Interviewer: What is the target, and where is the site?

Designer: It is a DUF1870 domain-containing protein from Enterobacterales. The site is mostly helical, with a little loop, and mixes hydrophobic side chains with charged and polar ones.

Interviewer: The target sequence is: MTNKELKALRQILALECSEAAEHIGQVTTRTWQRWEDGSRAVPDDVANEITDFATLRDNMTEDRFEEFRRKGERITLNFYMTVDEFEKATGKRNVVMWKITNSVAGECLSAGIANLI

The starting binder, a nanobody numbered sequentially along its chain, is: QLQLVESGGGLVQAGGSMRLSCAASGTIRVRPMGWHRQAPGKQRELVARILVDFTKYDDSVKGRFTISRDNTKNTVYLQMNSLKVEDTAVYYCAADTSYDWLTDDDDKYWGQGTQVTVSS

Predicted structure:
Amino acid sequence: MTNKELKALRQILALECSEAAEHIGQVTTRTWQRWEDGSRAVPDDVANEITDFATLRDNMTEDRFEEFRRKGERITLNFYMTVDEFEKATGKRNVVMWKITNSVAGECLSAGIANLI
Amino acid sequence: QLQLVESGGGLVQAGGSMRLSCAASGTIRVRPMGWHRQAPGKQRELVARILVDFTKYDDSVKGRFTISRDNTKNTVYLQMNSLKVEDTAVYYCAADTSYDWLTDDDDKYWGQGTQVTVSS
Repeated sequence: MTNKELKALRQILALECSEAAEHIGQVTTRTWQRWEDGSRAVPDDVANEITDFATLRDNMTEDRFEEFRRKGERITLNFYMTVDEFEKATGKRNVVMWKITNSVAGECLSAGIANLI
Repeated sequence: QLQLVESGGGLVQAGGSMRLSCAASGTIRVRPMGWHRQAPGKQRELVARILVDFTKYDDSVKGRFTISRDNTKNTVYLQMNSLKVEDTAVYYCAADTSYDWLTDDDDKYWGQGTQVTVSS
């Protein structure tokens, strides 16, 4: 995985560098930034994990488009302003899943298939 | 196509413990995985599900069963404690084709099943 690919996947997942460093890399924000600027190689386990979460995001998005096609009308999706709101609604404090959920909701809004609540 | 192979079933005394394993042919880190069971003459029912760190259990097994996974081995586990005769069933590993966490999807990849028999 290249430094540009790592950065692109982090951005698609709507993760800040600090969030990706803590929850995917289990490193300091500075170490994560060195992977993205190319001064240090991206570890294989980090590349595999962020790729898996990007795949999850893609599959969640595809499921929402299928739901829209099936219903024939706009769907309603939750968008969570804080991880606390996400935890209250889902029962789990998970920053990566919070940001993926919002990222999918934003894409569906942009595509005109969803309204957010 | 994801392939699933269950192991660890067998005969156990009531009150005993058993751990089931499900080896997957690919990554399960972000795939909804679960255990279902089918008792003689009954429909297959959900026992436990896992996606990332989110778990859900059937009320009949809460506090006795624990679902977990090892991402490095692509393996899902079901730890079954305080087993009862009514836990006797064929246990199936399942992988969802859909990534909706809160909805149990009928479209799954299934293992062949492993027999668990609990004797009194």

How do they meet?

Designer: Every structure and outcome here comes from prediction, not from measurement. The binder's CDR1 lies against target Glu49, Asp52, Phe53 and Leu56, CDR2 sits near target Lys92 and Asn94, and CDR3 reaches target Leu56, Asn59, Asp63 and Arg64.

Interviewer: Binder Leu102, in CDR3, has no lasting contact with the target. What does L102Y do?

Designer: It is predicted to be harmless but no help, so the starting design remains the current lead. The tyrosine only grazes target Arg64 and Thr101. Binder Asp100 gains contact with target Asp63, while binder Tyr99 loses its backbone hydrogen bond there.

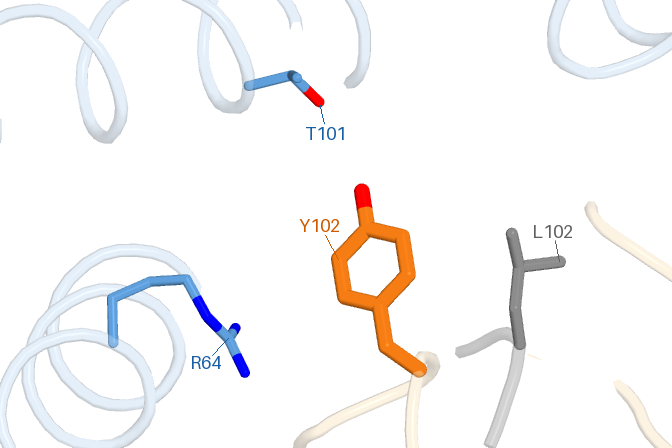
L102Y near target Arg64 and Thr101, with the old side chain gray, the new one orange and target residues blue. Here and below, any dashes link polar atoms that lie close in one sampled model; a bond that most other predictions lack is treated as absent in the text.

Interviewer: In CDR2, Phe54 rests against target Phe86, Thr90, Lys92, Asn94 and Met97. What about F54P?

Designer: That is predicted to destabilize the complex severely, and the mutant cannot be placed reliably. Proline removes a broad aromatic surface and restricts the backbone, and either could be responsible.

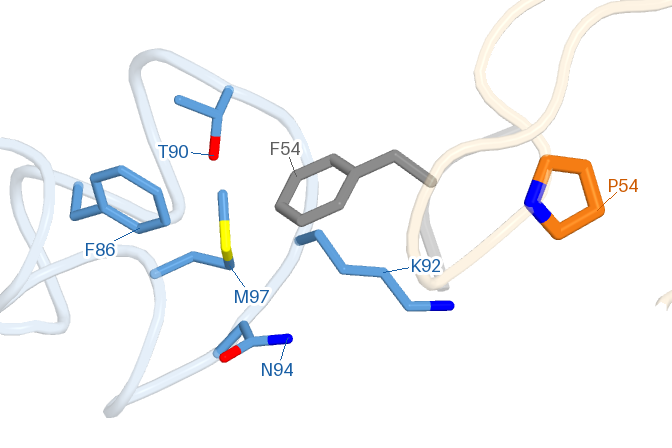
F54P laid onto the earlier design's pose, with target Phe86, Thr90, Lys92, Asn94 and Met97.

Interviewer: And V30I+D53L? Binder Val30 touches target Asp52, Phe53 and Leu56, while binder Asp53 touches target Lys92 and hydrogen-bonds to Asn94.

Designer: The pair is predicted to be very harmful, with no trustworthy arrangement to inspect. Leucine's side chain cannot hydrogen-bond, and isoleucine may crowd its neighbours, but their effects cannot be separated.

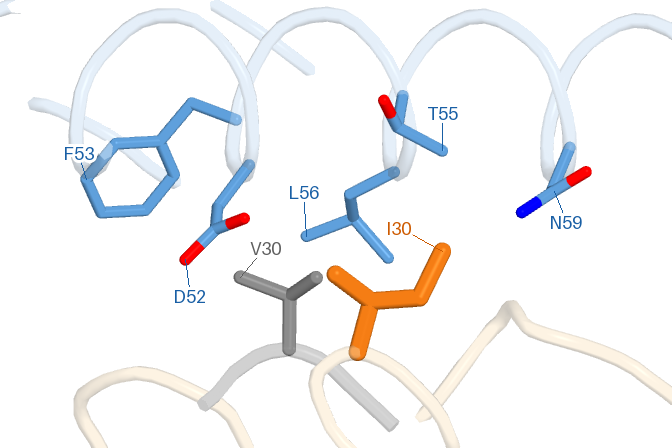
V30I with target Asp52, Phe53, Thr55, Leu56 and Asn59.

Interviewer: K56D reverses the charge of a CDR2 lysine that makes no consistent target contact. What happens?

Designer: It is predicted to stabilize the complex, and this mutant becomes the current lead. The new aspartate forms a salt bridge with target Lys92, which probably prefers an acidic neighbour to another lysine. The pose also shifts. Binder Leu51 now meets target Leu56 and Met97, and binder Val30 trades target Phe53 for Thr55. Binder Arg29 leaves target Glu49, and binder Asp53 loses its hydrogen bond to target Asn94.

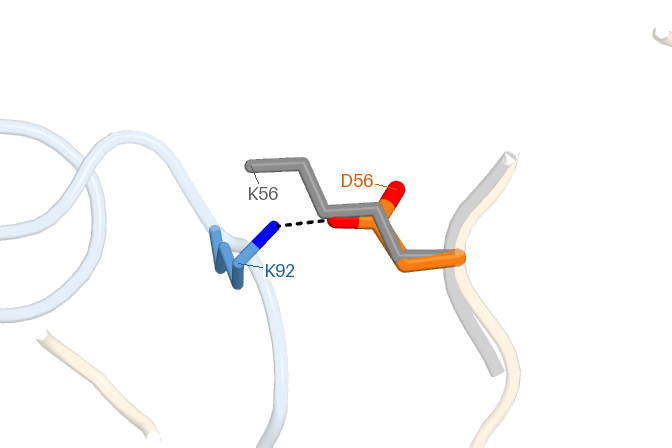
K56D and target Lys92, with the old binder laid onto the new pose.

Interviewer: In this pose, binder Val52 touches target Asp52 and Phe53, and binder Leu102 touches target Phe86 and Thr90. How does V52I+L102Y fare?

Designer: Together they are predicted to be helpful, and both are carried forward. Each keeps the old contacts, with isoleucine extending to target Leu56 and tyrosine to target Lys92 and Met97. The larger side chains probably fill the interface better, though neither earns the credit alone. The tyrosine now has different surroundings from those in which it makes no difference.

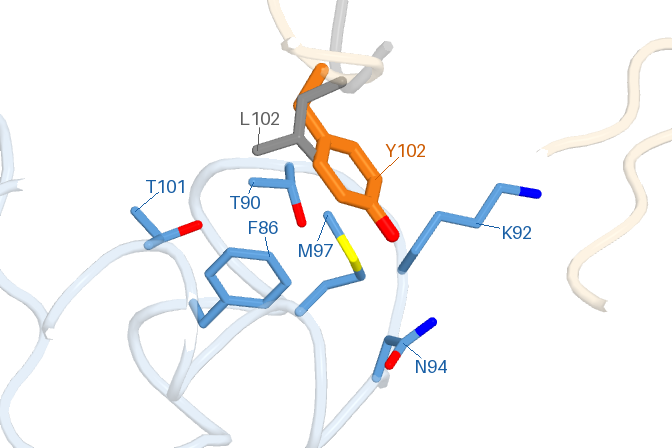
L102Y with target Phe86, Thr90, Lys92, Asn94, Met97 and Thr101.

Interviewer: Binder Asp53 now sits near the similarly charged target Glu49, and binder Phe54 against target Phe53, Asn94 and Met97. What about D53S+F54I?

Designer: The predicted effect is neutral, so the current lead stays. Serine hydrogen-bonds to target Glu49, while isoleucine keeps target Phe53 and Met97 but loses Asn94. A gain and a loss may be cancelling.

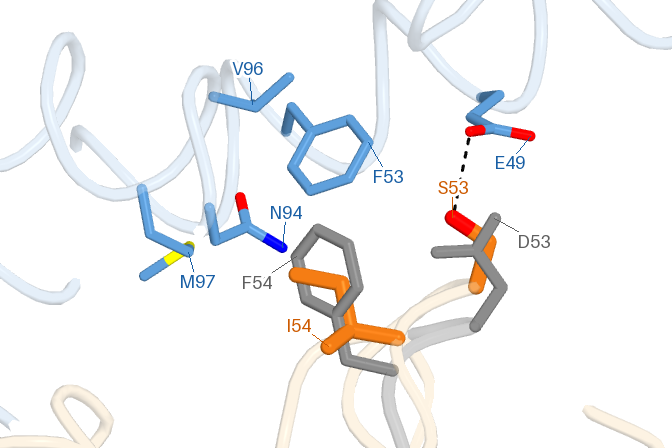
D53S+F54I with target Glu49, Phe53, Asn94, Val96 and Met97.

Interviewer: Take I52N+S98D. Binder Ile52 contacts target Asp52, Phe53 and Leu56, and Ser98 in CDR3 brushes target Asp63.

Designer: This mutant is predicted to destabilize the complex greatly and yields no dependable pose. Asparagine may spoil a hydrophobic contact, and aspartate may repel target Asp63. Either or both could matter.

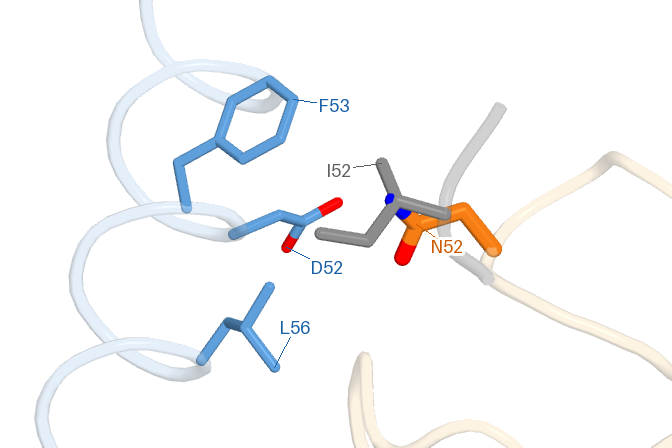
I52N with target Asp52, Phe53 and Leu56.

Interviewer: What of D53S+D96Q? Binder Asp53 still faces target Glu49, and Asp96 in CDR3 has no regular target partner.

Designer: The combination is predicted to stabilize the complex and becomes the current lead. Serine replaces a likely repulsion with a hydrogen bond to target Glu49. Glutamine finds no partner on the target either, so the contacts point to the serine, but an indirect contribution from D96Q remains possible.

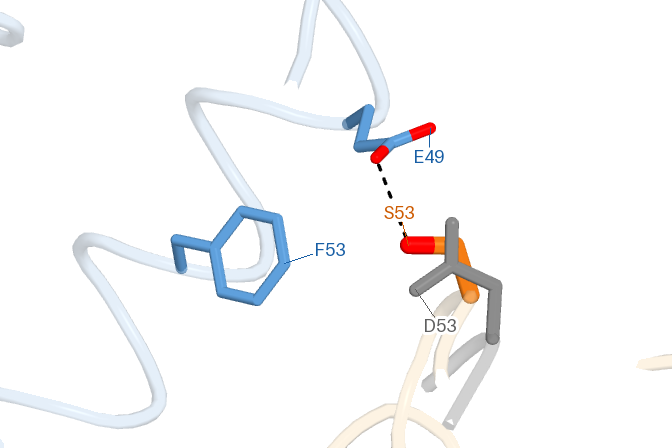
D53S with target Glu49 and Phe53.

Interviewer: Binder Asp56 now only skims target Lys92, while binder Tyr102 lies against target Phe86, Thr90, Lys92 and Met97. What does D56I+Y102L do?

Designer: It is predicted to be harmful. Isoleucine still skims target Lys92, and leucine keeps only target Phe86 and Thr90. Target Met97 also loses binder Leu51 and gains binder Trp101. The missing charge, the missing ring or both may account for the decline.

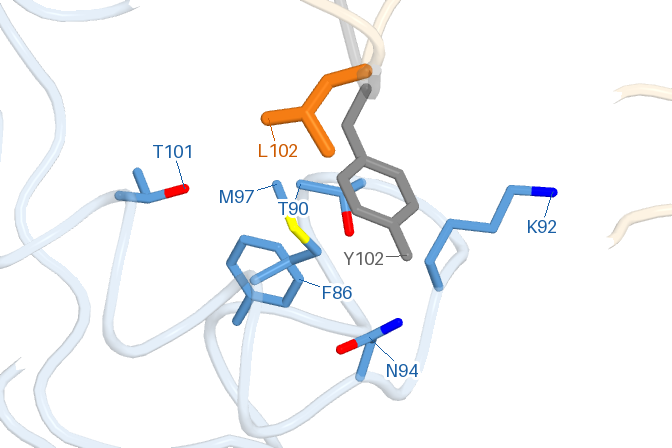
Y102L with target Phe86, Thr90, Lys92, Asn94, Met97 and Thr101.

Interviewer: And L51V, where the CDR2 leucine touches target Leu56 and Met97?

Designer: That substitution is predicted to be harmless, though it is not kept. Valine reaches only target Leu56, binder Tyr102 loses target Lys92 and Met97, and binder Arg49 approaches the like charge of that lysine. Binder Trp101 picks up target Met97, perhaps compensating.

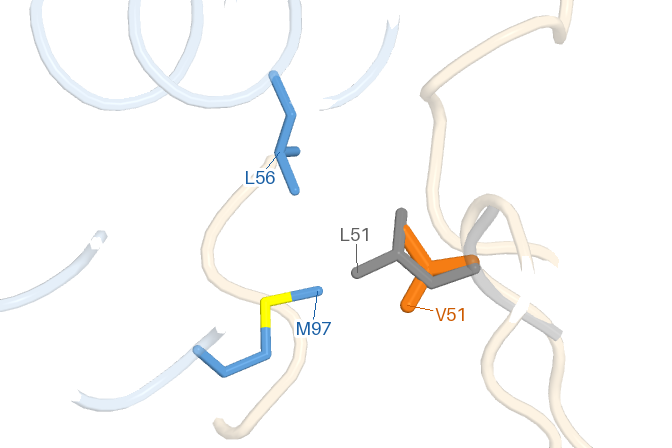
L51V with target Leu56 and Met97.

Interviewer: In the current lead, Phe54 contacts target Phe53, Asn94, Val96 and Met97. How about F54K?

Designer: A large destabilization is predicted. The lysine makes no sustained target contact, and binder Arg49 again nears target Lys92. This mostly hydrophobic patch probably offers a charged side chain nothing in return for leaving water.

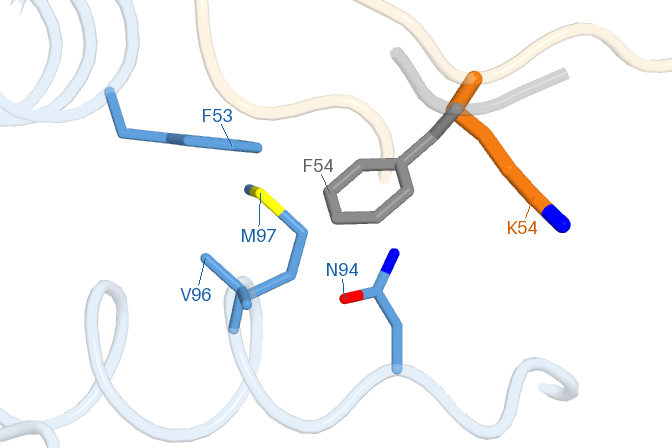
F54K with target Phe53, Asn94, Val96 and Met97.

Interviewer: S98G+D104P changes CDR3, where Ser98 lightly touches target Asp63 and Arg64, and the binder's Asp104 has no persistent target contact. What follows?

Designer: Predicted stability is about the same, and the current lead stands. Glycine just brushes target Asp63, and proline stays uninvolved. Neither original side chain seems to contribute much.

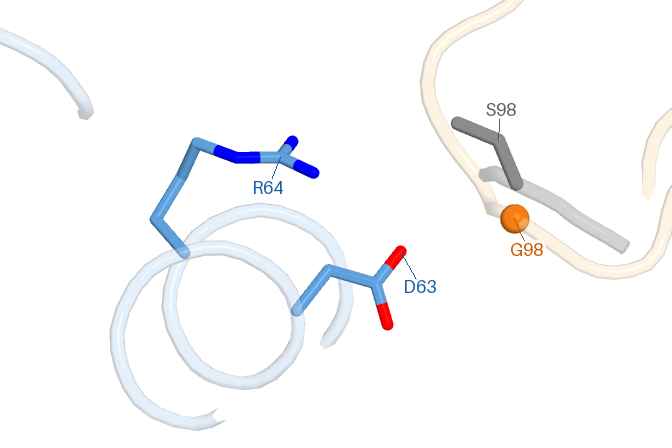
S98G with target Asp63 and Arg64.

Interviewer: F54I+S98G alters that same serine, plus the binder's ring beside target Phe53, Asn94, Val96 and Met97. What is the result?

Designer: It is predicted to be harmless, without displacing the current lead. Isoleucine retains target Phe53 and Met97, glycine grazes target Asp63, and binder Asp104 comes near that same acid. A branched hydrophobic side chain can apparently do much of the ring's job here.

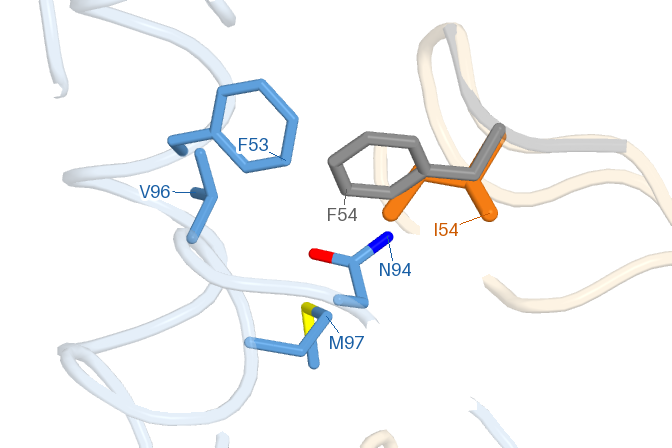
F54I with target Phe53, Asn94, Val96 and Met97.

Interviewer: Binder Ser53 hydrogen-bonds to target Glu49. What does S53Y do?

Designer: Tyrosine is predicted to destabilize the complex. It leans against target Glu49 without the hydrogen bond, and binder Phe54 loses target Val96. Its hydroxyl probably sits too far out to replace serine's, and its bulk may disturb the neighbouring ring.

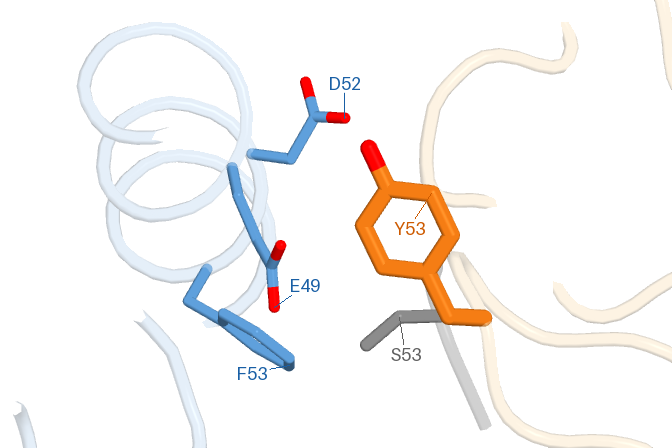
S53Y with target Glu49, Asp52 and Phe53.

Interviewer: In CDR1, Val30 sits against target Asp52, Thr55 and Leu56. And V30N?

Designer: It is predicted to be harmful. Asparagine touches the same residues, so the contacts alone do not explain why. Partly burying a polar amide beside target Leu56 may be the cost.

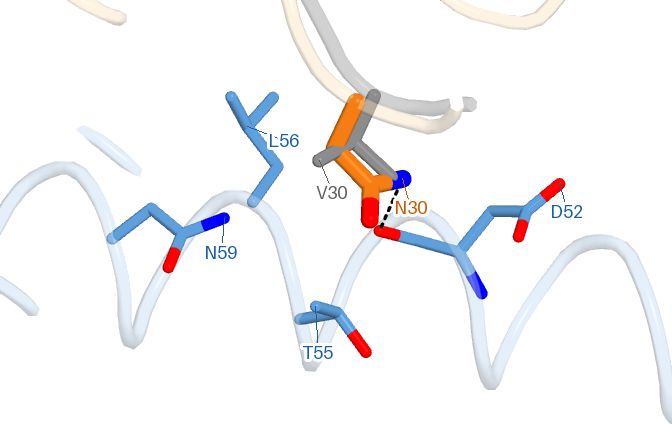
V30N with target Asp52, Thr55, Leu56 and Asn59.

Interviewer: Tyr99 in CDR3 contacts target Leu56 and Asn59 and makes a backbone hydrogen bond to Asp63. How does Y99Q compare?

Designer: This mutant is predicted to destabilize the complex. Glutamine keeps target Asn59 and the backbone bond but loses target Leu56, while binder Trp101 gains target Met97. That suggests the ring's value lies in covering the leucine.

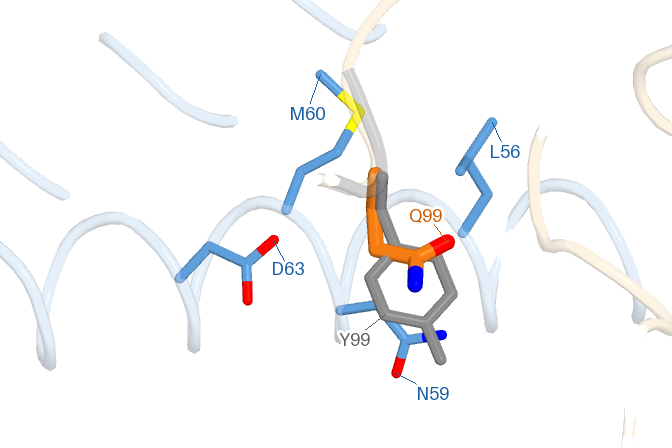
Y99Q with target Leu56, Asn59, Met60 and Asp63.

Interviewer: What about S53N+F54I? The binder's serine bonds to target Glu49, and its phenylalanine meets target Phe53, Asn94, Val96 and Met97.

Designer: The prediction is that the pair is harmful. Asparagine still hydrogen-bonds to target Glu49, and isoleucine keeps only target Phe53 and Met97. Since F54I is tolerated in other pairings, asparagine may fit less well than serine, but it is not tested alone.

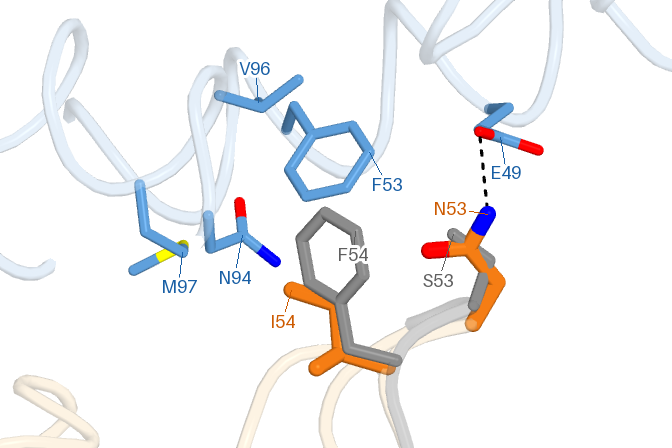
S53N+F54I with target Glu49, Phe53, Asn94, Val96 and Met97.

Interviewer: Consider I52Q+S98F. Binder Ile52 rests on target Asp52, Phe53 and Leu56, and binder Ser98 just reaches target Asp63 and Arg64.

Designer: These substitutions are predicted to destabilize the complex. Phenylalanine settles against target Asp63 and Arg64, but glutamine retains only target Phe53, and binder Ser53 loses its bond to target Glu49. The losses in CDR2 plausibly outweigh any gain in CDR3.

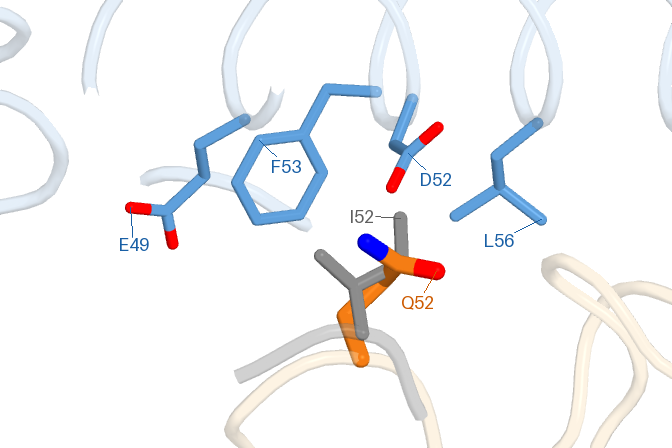
I52Q with target Glu49, Asp52, Phe53 and Leu56.

Interviewer: Which design is best overall?

Designer: The one carrying V52I+D53S+K56D+D96Q+L102Y. It is predicted to form a far more stable complex than the starting design, and its interface is modelled with confidence.

Its sequence is: QLQLVESGGGLVQAGGSMRLSCAASGTIRVRPMGWHRQAPGKQRELVARILISFTDYDDSVKGRFTISRDNTKNTVYLQMNSLKVEDTAVYYCAAQTSYDWYTDDDDKYWGQGTQVTVSS

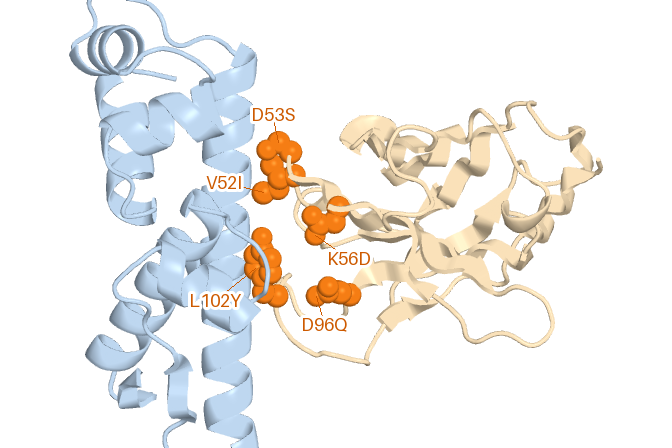
The whole final complex, with the target pale blue, the binder pale orange and side chains that differ from the start as orange spheres.

Interviewer: So what does this target want from a binder?

Designer: The predictions favor hydrophobic cover over target Phe53, Leu56 and Met97. Binder Val30, Leu51, Ile52, Phe54 and Tyr99 supply it, and binder Tyr102 extends it to target Phe86 and Thr90. There is some latitude, since the binder tolerates valine at 51 and, in some pairings, isoleucine at 54.

Around that core, they favor complementary polar groups: binder Arg29 in a salt bridge with target Asp52, a small hydrogen-bond donor at binder position 53 facing target Glu49, and aspartate over lysine at binder position 56, near target Lys92. That last contact is faint in later designs, so its value may lie in the pose it encourages.

They disfavor lysine or proline at binder position 54, a bulky ring at 53, and polar amides in place of the binder's Val30, Tyr99 and probably Ile52.